The binder covers a mostly helical surface of a STAS/SEC14 domain-containing protein from Pontibacter, where methionine, leucine, isoleucine and tryptophan side chains lie among charged and polar ones. It is a 94-residue minibinder, and it meets this surface with its first two helices.

Target sequence: MPELRIIYQSDHFKIEADDALAYVRTEWLHPVDDEQFMLESMRSHATVTATRAEKMLMNAEFVSAVSPVTKDWLANIYYDLFTHTSLKKMARVMPDNLFRKLAMESVVARAEATDELTYEIRDFPSEEEAVNWLLER

Starting binder sequence: MTAKEALKIQKAKFVPVGFTQLAVHDAIEANPQPDLKAMFAELMRLEGEVIKQFIQLKKKGDKLPEEFFKKFAETMEKVEKLLEKIRKRLKELQ

The two are predicted to dock like this:
């Protein structure tokens, strides 16, 4: 059971950590525009870097449609940035909406196609399932 | 310059730009200054240009015209100058 402390919170994004578990949890609280999306995504990377987290949860239930430019940034830049961190596992909790779910899955598929990621990414329909996987031995 | 060299340069910039954007944003939240707000807005605009240039480099590579690589170099110079200006300004506020 993670014992989370808030690292950062705005009206639209929250970052929490459990240092004993090397675990960072992020959550989108509201839909955001592309600029806010990239800014907060970089803050999540900075947090993983600073805490030396090995496990990261991203609750993406409220992530709305992102522009093609933002999808390209995610696929080619954002996920690759974690290769230089301690990260071993990233779990994403996906939206219920099939269209948004497929859009988010295609971005990670593009990032994984480079064969340069040093960590495992998995998508889950619920946070409980995501946490169970992240905390497996 | 080749497209491969340009991509390497840009990739190295994304972390410093991101950390600088966070630092300026947090400084504005703590003590709003008009010059910090202006520098933050310009850094966000330049980041948009960098992302667009990155995508073109990935899609077209060395097929891009000489004009593109001239603009790329100008953008990178603007980024470096702005990051240094922000670093100095944030140090003054400590």
């Amino acid at each position: 059971m993670p014992e989370l402390r808030i690292i950062y919170q705005s009206d639209h994004f929250k970052i929490e950590a459990d240092d004993a578990l090397a675990y960072v949890r992020t959550e989108w609280l509201h839909p955001v525009d592309d600029e806010q999306f990239m800014l907060e995504s970089m803050r999540s990377h900075a947090t993983v870097t600073a805490t030396r987290a090995e496990k990261m949860l991203m609750n993406a239930e409220f992530v709305s449609a992102v522009s093609p430019v933002t999808k390209d940034w995610l696929a080619n830049i954002y996920y690759d940035l974690f290769t230089h961190t301690s990260l071993k596992k990233m779990a994403r909790v996906m939206p219920d909406n099939l269209f948004r779910k497929l859009a988010m899955e295609s971005v990670v598929a593009r990032a994984e196609a480079t064969d340069e990621l040093t960590y495992e990414i998995r998508d889950f329909p619920s946070e409980e399932e995501a946490v169970n996987w992240l905390l497996e031995r | 310059m080749t497209a491969k060299e340009a991509l390497k340069i840009q990739k190295a910039k994304f972390v410093p730009v991101g950390f600088t954007q966070l630092a300026v944003h947090d400084a504005i939240e703590a003590n709003p200054q008009p010059d910090l707000k202006a520098m933050f807005a310009e850094l966000m605009r330049l980041e948009g240009e960098v992302i667009k240039q990155f995508i073109q480099l990935k899609k077209k590579g060395d097929k891009l015209p000489e004009e593109f690589f001239k603009k790329f170099a100008e953008t990178m110079e603007k980024v470096e100058k702005l990051l240094e200006k922000i670093r100095k300004r944030l140090k003054e506020l400590q």

All structures and binding outcomes here are computed, and none is an experimental measurement. Each round edits the running best, initially the starting binder, and is judged against it.

## Round 1: His25Trp

Here His25Trp is examined, and predicted binding to the target is diminished by it. His25, on the binder's first helix, grazes the target's Leu39 and Arg43. With tryptophan, the binder cannot be placed reliably, so there are no new contacts to inspect. The larger ring may fit poorly here, and His25 stays.

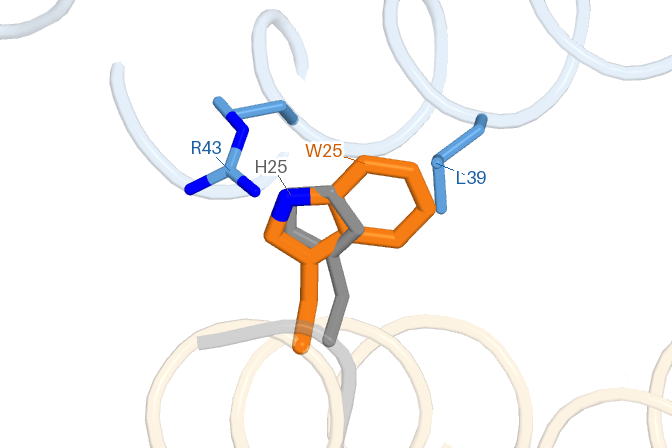
His25Trp overlaid on the earlier pose, with the old side chain in gray, the new one in orange, and the target's Leu39 and Arg43 in blue. The close-ups each come from a single predicted structure, whose polar contacts are dashed; some don't hold up in repeat predictions, and the text doesn't count them.

## Round 2: Phe54Asn

Phe54Asn is expected to improve binding greatly. Phe54, on the binder's second helix, rests against the target's Asn76 and Ile77, whereas asparagine only brushes Asn76. Elsewhere, the binder's Phe14 gains contact with target Leu81, and its Phe19 and Leu22 with target Met42, while its Met44 and Ile51 leave target Glu35 and Met38, respectively. Removing the ring may let the first helix settle more favorably. This variant becomes the running best.

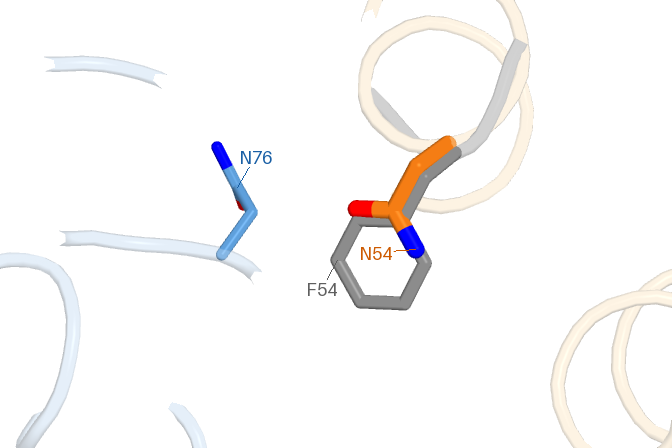
Phe54Asn beside target Asn76, with the old binder overlaid on the new pose.

## Round 3: Lys11Gly, Asp26Glu and Ile51Val

Against the target, Lys11Gly, Asp26Glu and Ile51Val together make for a far worse predicted binder. On the binder's first helix, Lys11 forms a salt bridge with target Asp80, and Asp26 with target Arg43. On its second, Ile51 lies against target Asp72, Trp73 and Ile77. The variant has no dependable placement, and the blame cannot be divided among the edits. None is kept.

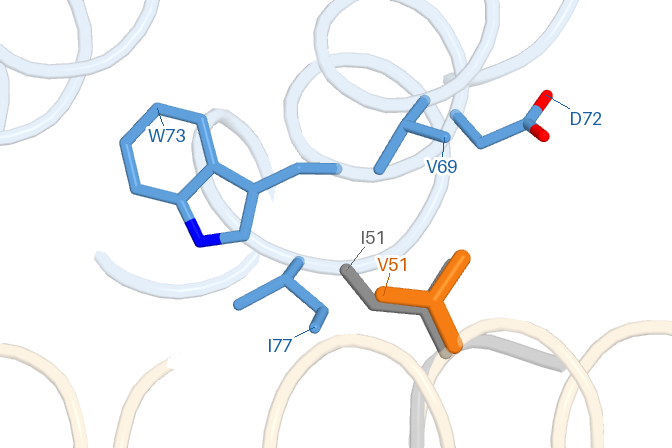
Ile51Val overlaid on the earlier pose, near target Val69, Asp72, Trp73 and Ile77.

## Round 4: Phe14Tyr

The binder is modified through Phe14Tyr, and its predicted affinity holds steady. Either ring at this first-helix position sits against the target's Ile77 and Leu81, so the added hydroxyl seems tolerated without contributing much. The running best keeps Phe14.

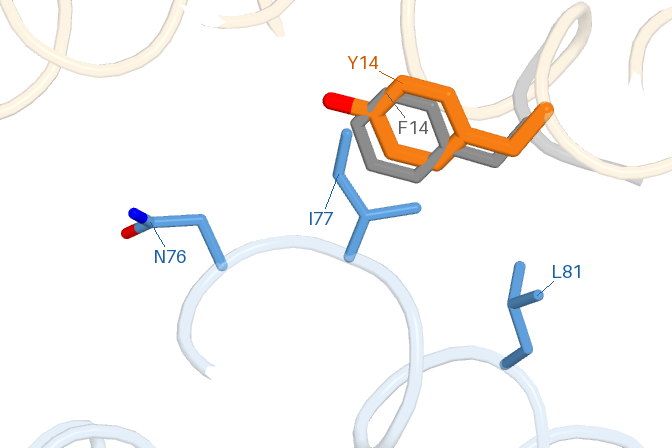
Phe14Tyr with target Asn76, Ile77 and Leu81.

## Round 5: Phe40Lys

Phe40Lys is likely a setback. Phe40, on the binder's second helix, leans on the target's Glu35 and Leu39. Lysine makes a salt bridge with Glu35, which the binder's Met44 also touches again, but it gives up Leu39. An ion pair must compete with water, and this one may not repay the lost nonpolar contact. Phe40 stays.

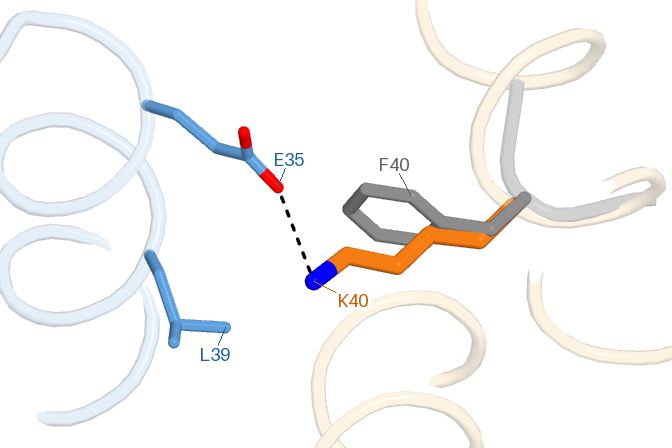
Phe40Lys with target Glu35 and Leu39.

## Round 6: Val15Ala, Asp26Ser and Ile51Arg

Here Val15Ala, Asp26Ser and Ile51Arg are examined together, and modelled binding is sharply diminished. The binder's Val15, on the first helix, only skims target His45 and Leu81. The other edits remove the charge that pairs with target Arg43 and put a long, charged side chain where isoleucine meets target Trp73 and Ile77. Either could hurt, but no trustworthy complex emerges to show how. All three are dropped.

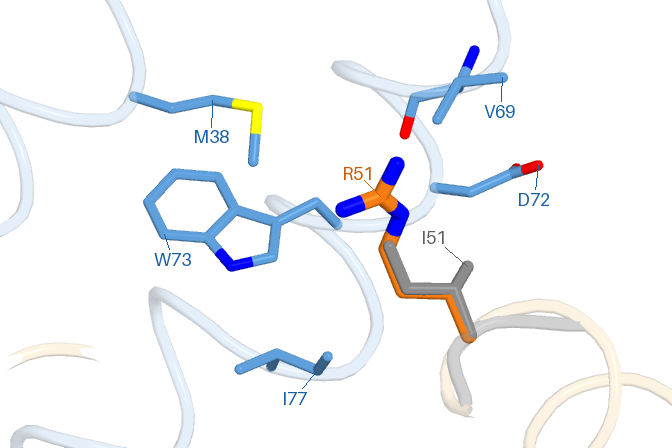
Ile51Arg overlaid on the earlier pose, near target Met38, Val69, Asp72, Trp73 and Ile77.

## Round 7: Asp26Lys

Asp26Lys is expected to weaken binding severely. The binder's aspartate pairs with target Arg43, and with lysine the binder's position becomes uncertain. Because this edit comes alone, the loss can be traced to position 26, plausibly because attraction between opposite charges gives way to repulsion. Asp26 stays.

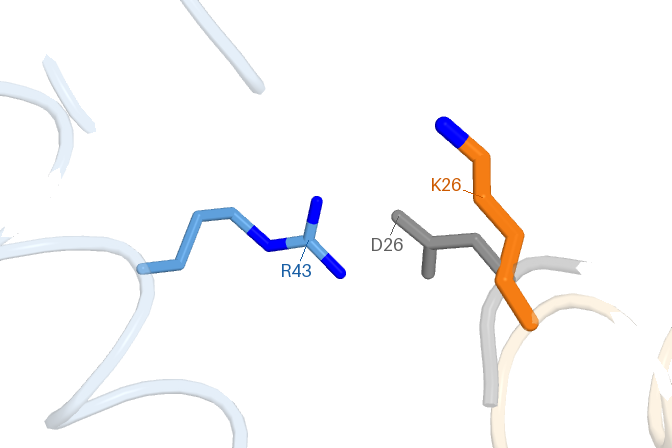
Asp26Lys beside target Arg43.

## Round 8: Ile51Lys

Against the target, Ile51Lys makes for a much worse binder in the prediction. The binder's isoleucine nestles against target Asp72, Trp73 and Ile77, while the lysine variant finds no convincing fit. The nearby aspartate might seem to invite a positive charge, but burying one beside tryptophan and isoleucine is probably too costly. The edit is discarded.

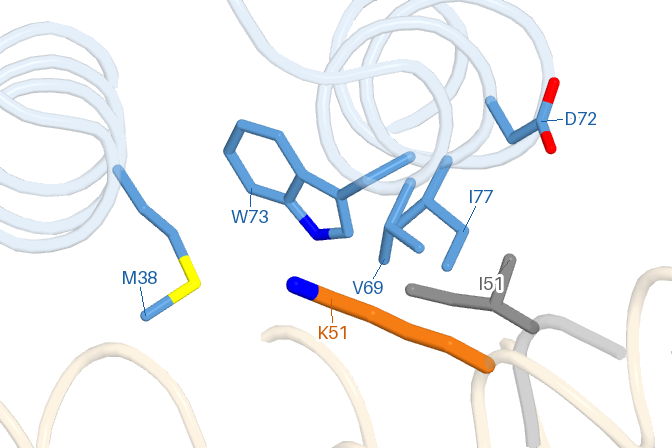
Ile51Lys with target Met38, Val69, Asp72, Trp73 and Ile77.

## Round 9: Phe14Asn

With Phe14Asn, the binder's computed affinity for the target falls. Phenylalanine spans the target's Ile77 and Leu81, but asparagine reaches only Ile77. Since tyrosine keeps both contacts at no cost, a reasonable inference is that losing nonpolar contact here hurts when nothing makes up for it. The running best is unchanged.

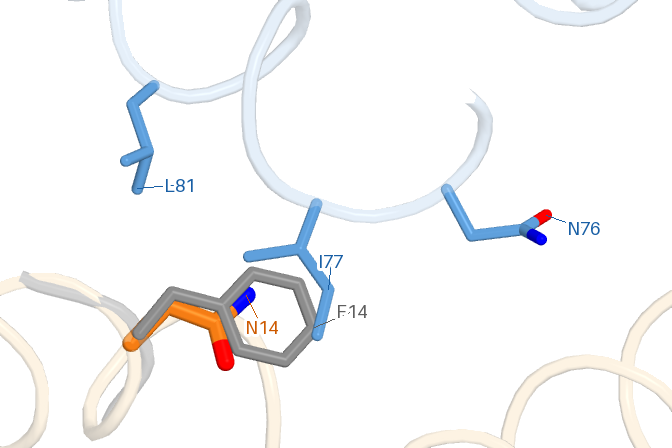
Phe14Asn with target Asn76, Ile77 and Leu81.

## Round 10: His25Ile, Asn54Tyr and Ile55Ser

The combination of His25Ile, Asn54Tyr and Ile55Ser is likely a major setback. In the running best, His25 rests on target Leu39, Asn54 lightly touches target Asn76, and its second-helix neighbor Ile55 lies against target Asp72. The edits remove a polar ring, return bulk to position 54 and shorten position 55. The resulting complex is too uncertain to show which matters, and none is carried forward.

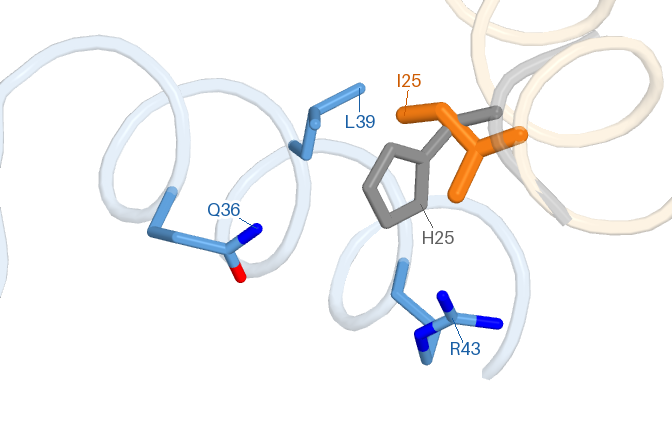
His25Ile overlaid on the earlier pose, near target Gln36, Leu39 and Arg43.

## Round 11: His25Ile

Here His25Ile is examined alone, and predicted binding is greatly diminished by it. Histidine contacts the target's Leu39, but with isoleucine the binder has no reliable placement. This edit could account for the previous round, leaving its companions there unjudged. As tryptophan also fares poorly, histidine's compact shape or polarity may matter, although the contacts do not say why. His25 stays.

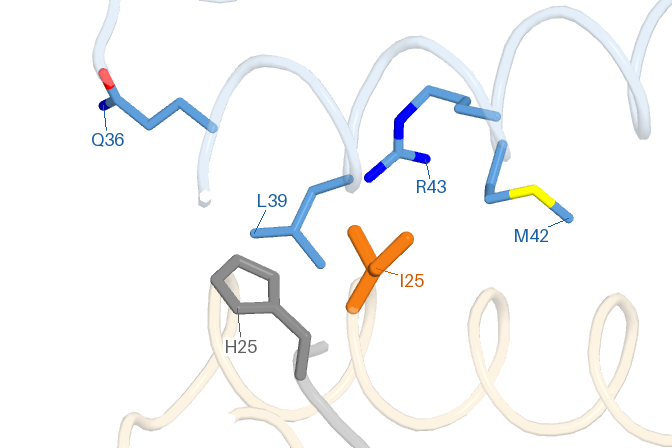
His25Ile with target Gln36, Leu39, Met42 and Arg43.

## Round 12: Asn54Lys

Asn54Lys is expected to improve binding by a wide margin. Where asparagine hardly reaches the target's Asn76, lysine lies along that residue, hydrogen bonds to its backbone and forms a salt bridge with target Asp80. A slender, flexible chain with a positive tip seems to suit this acidic area better than a short amide or a rigid ring.

The binder's Lys11 and Val15 also gain contacts with target His84, while its Phe14 loses target Leu81 and its Phe19 loses target Met42. The Lys54 variant becomes the running best.

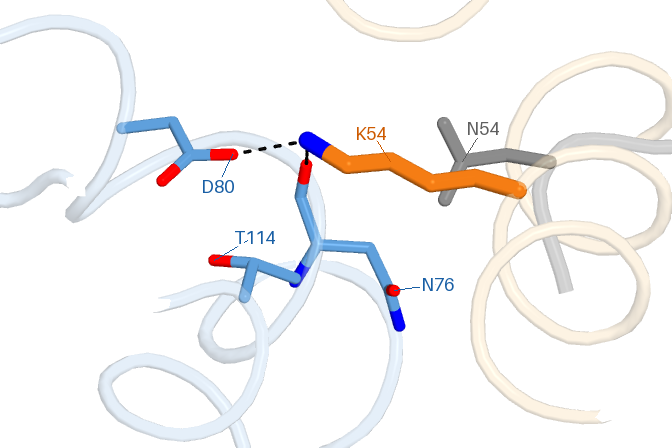
Asn54Lys with target Asn76, Asp80 and Thr114.

## Round 13: Phe14Ser, Gly18Ala and Ile51Val

Against the target, Phe14Ser, Gly18Ala and Ile51Val make for a better predicted binder. Binder position 14 trades contact with target Ile77 for a hydrogen bond to target His84. A helical turn away, Gly18 only grazes target Met42, whereas alanine's methyl group fits against both Met42 and Leu81. The binder's Val51 keeps target Asp72, Trp73 and Ile77 but lets go of Asn76.

Elsewhere, the binder's Lys11 gains a hydrogen bond to target Thr83, its Gln21 shifts from target Met38 to Met42, and its Glu47 loses a hydrogen bond to target Trp73. Alanine, which also favors helices, may help make up for the missing ring, but no single edit can be credited. All three enter the running best.

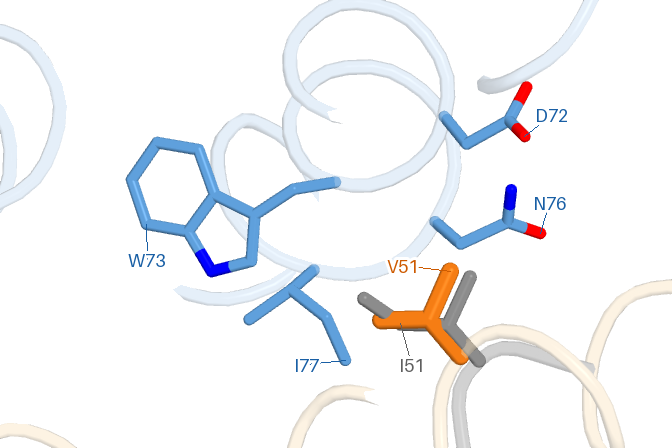
Ile51Val with target Asp72, Trp73, Asn76 and Ile77.

## Round 14: Glu47Tyr

The binder is modified through Glu47Tyr, and its modelled affinity stays about level. Glu47, on the binder's second helix, has only glancing contact with target Trp73 and Ile77. Tyrosine sits more fully against Ile77, yet the added contact brings no clear benefit. Glu47 stays.

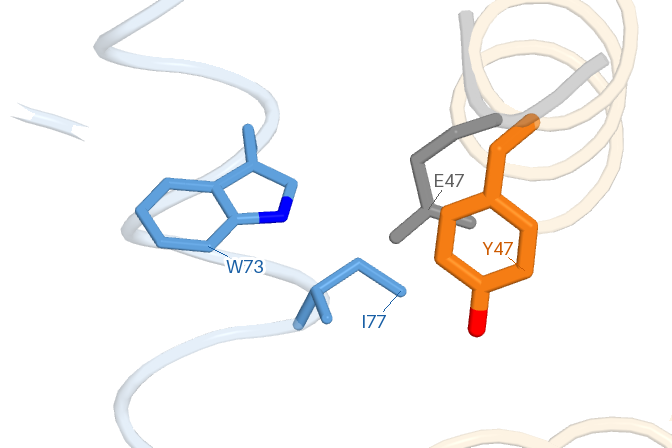
Glu47Tyr with target Trp73 and Ile77.

## Round 15: Gln10Glu

Gln10Glu is likely a wash. Gln10, on the binder's first helix, brushes target Ile77 and Asp80, and glutamate brushes only Ile77. The binder's Lys11 loses its salt bridge to target Asp80 and its hydrogen bonds to target Thr83 and His84, while the binder's Glu47 regains a hydrogen bond to target Trp73. These changes may offset each other, and Gln10 stays.

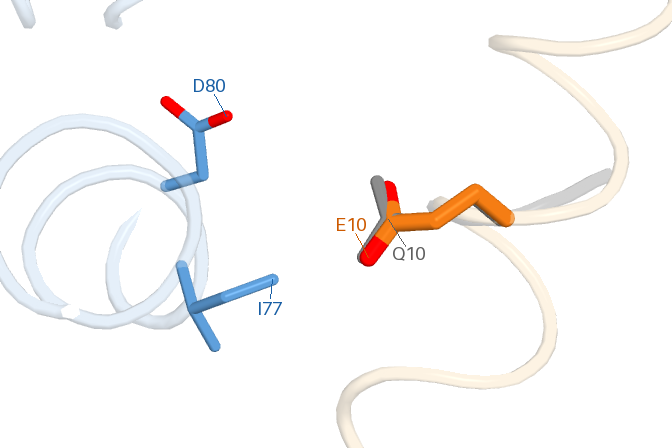
Gln10Glu with target Ile77 and Asp80.

## Round 16: Gln10Asp, Lys11Asp and Phe40Leu

Here Gln10Asp, Lys11Asp and Phe40Leu are examined, and computed binding is heavily diminished. Before the edits, the binder's Gln10 skims target Asp80, its Lys11 engages target Asp80, Thr83 and His84, and its Phe40 covers target Leu39. Afterward, no bound arrangement is credible. Repulsion between the new aspartates and target Asp80 is a plausible cause, though the leucine may contribute. The set is dropped.

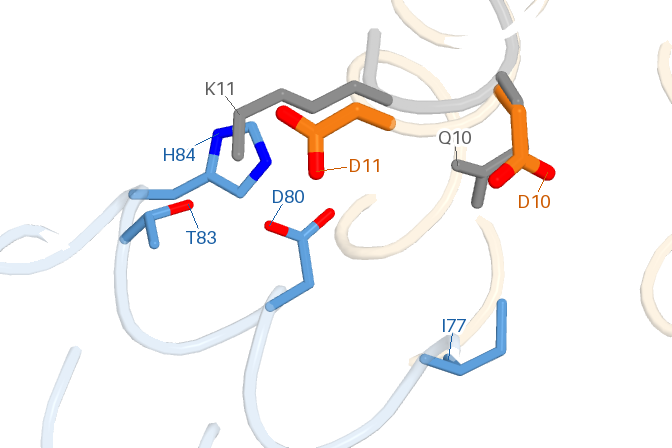
Lys11Asp and Gln10Asp overlaid on the earlier pose, near target Ile77, Asp80, Thr83 and His84.

## Round 17: Lys58Arg

Lys58Arg is expected to leave binding much as it is. Lys58, on the binder's second helix, hydrogen bonds to target Asn76 and Thr114 and pairs with Asp115 in a target loop. Arginine still contacts Asn76 and Thr114 but pairs with target Asp80 and Glu116, while the binder's Lys11 loses its own bridge to Asp80. The charges appear to swap partners without net gain, so Lys58 stays.

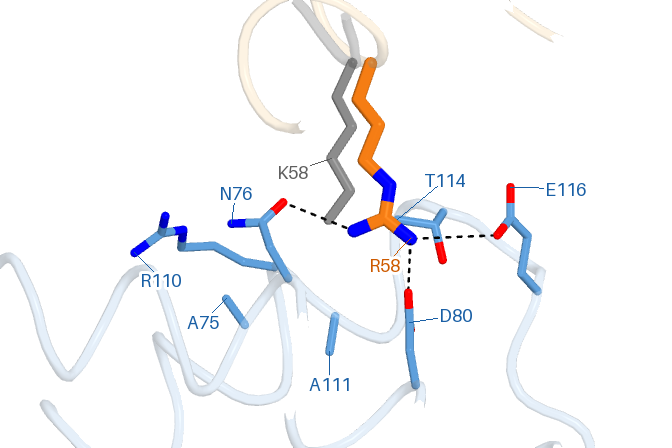
Lys58Arg with nearby target residues, including Asn76, Asp80, Thr114 and Glu116.

## The overall best and what the target favors

The overall best is the design from round 13, which is predicted to bind far better than the start. It differs from the starting binder by Phe14Ser, Gly18Ala, Ile51Val and Phe54Lys.

Final binder sequence: MTAKEALKIQKAKSVPVAFTQLAVHDAIEANPQPDLKAMFAELMRLEGEVVKQKIQLKKKGDKLPEEFFKKFAETMEKVEKLLEKIRKRLKELQ

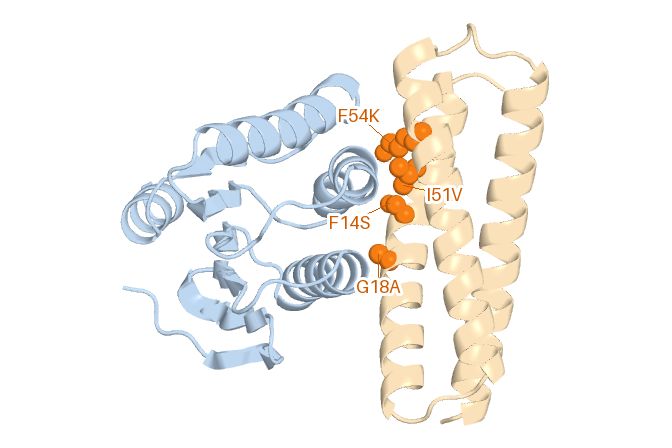
The whole final complex, with the target in pale blue, the binder in pale orange and the side chains that differ from the start as orange spheres.

The predictions favor nonpolar contacts flanked by well-matched charges. The binder's Ala18, Phe19 and Leu22 cover a target patch that includes Leu39, Met42, Ala46 and Leu81, and its Phe40 and His25 also meet Leu39. Binder position 51 suits a branched nonpolar side chain, valine or isoleucine, against target Trp73 and Ile77. Position 14 accepts an aromatic ring, or serine in the company of Ala18 and Val51.

Among the charges, the clearest predicted preferences are lysine at binder position 54, reaching target Asn76, Asp80 and Asp115, and aspartate at position 26, facing target Arg43. Position 58 takes lysine or arginine about equally well. The binder's Lys11 looks worth keeping, although it is never edited alone and its salt bridge can be lost without a net penalty.

The predictions argue against lysine at binder positions 26, 40 or 51, tryptophan or isoleucine at 25, asparagine alone at 14, phenylalanine at 54 and, less certainly, paired aspartates at 10 and 11. They favor placing a charge where it can reach an opposite one on the target while leaving the main nonpolar patch covered.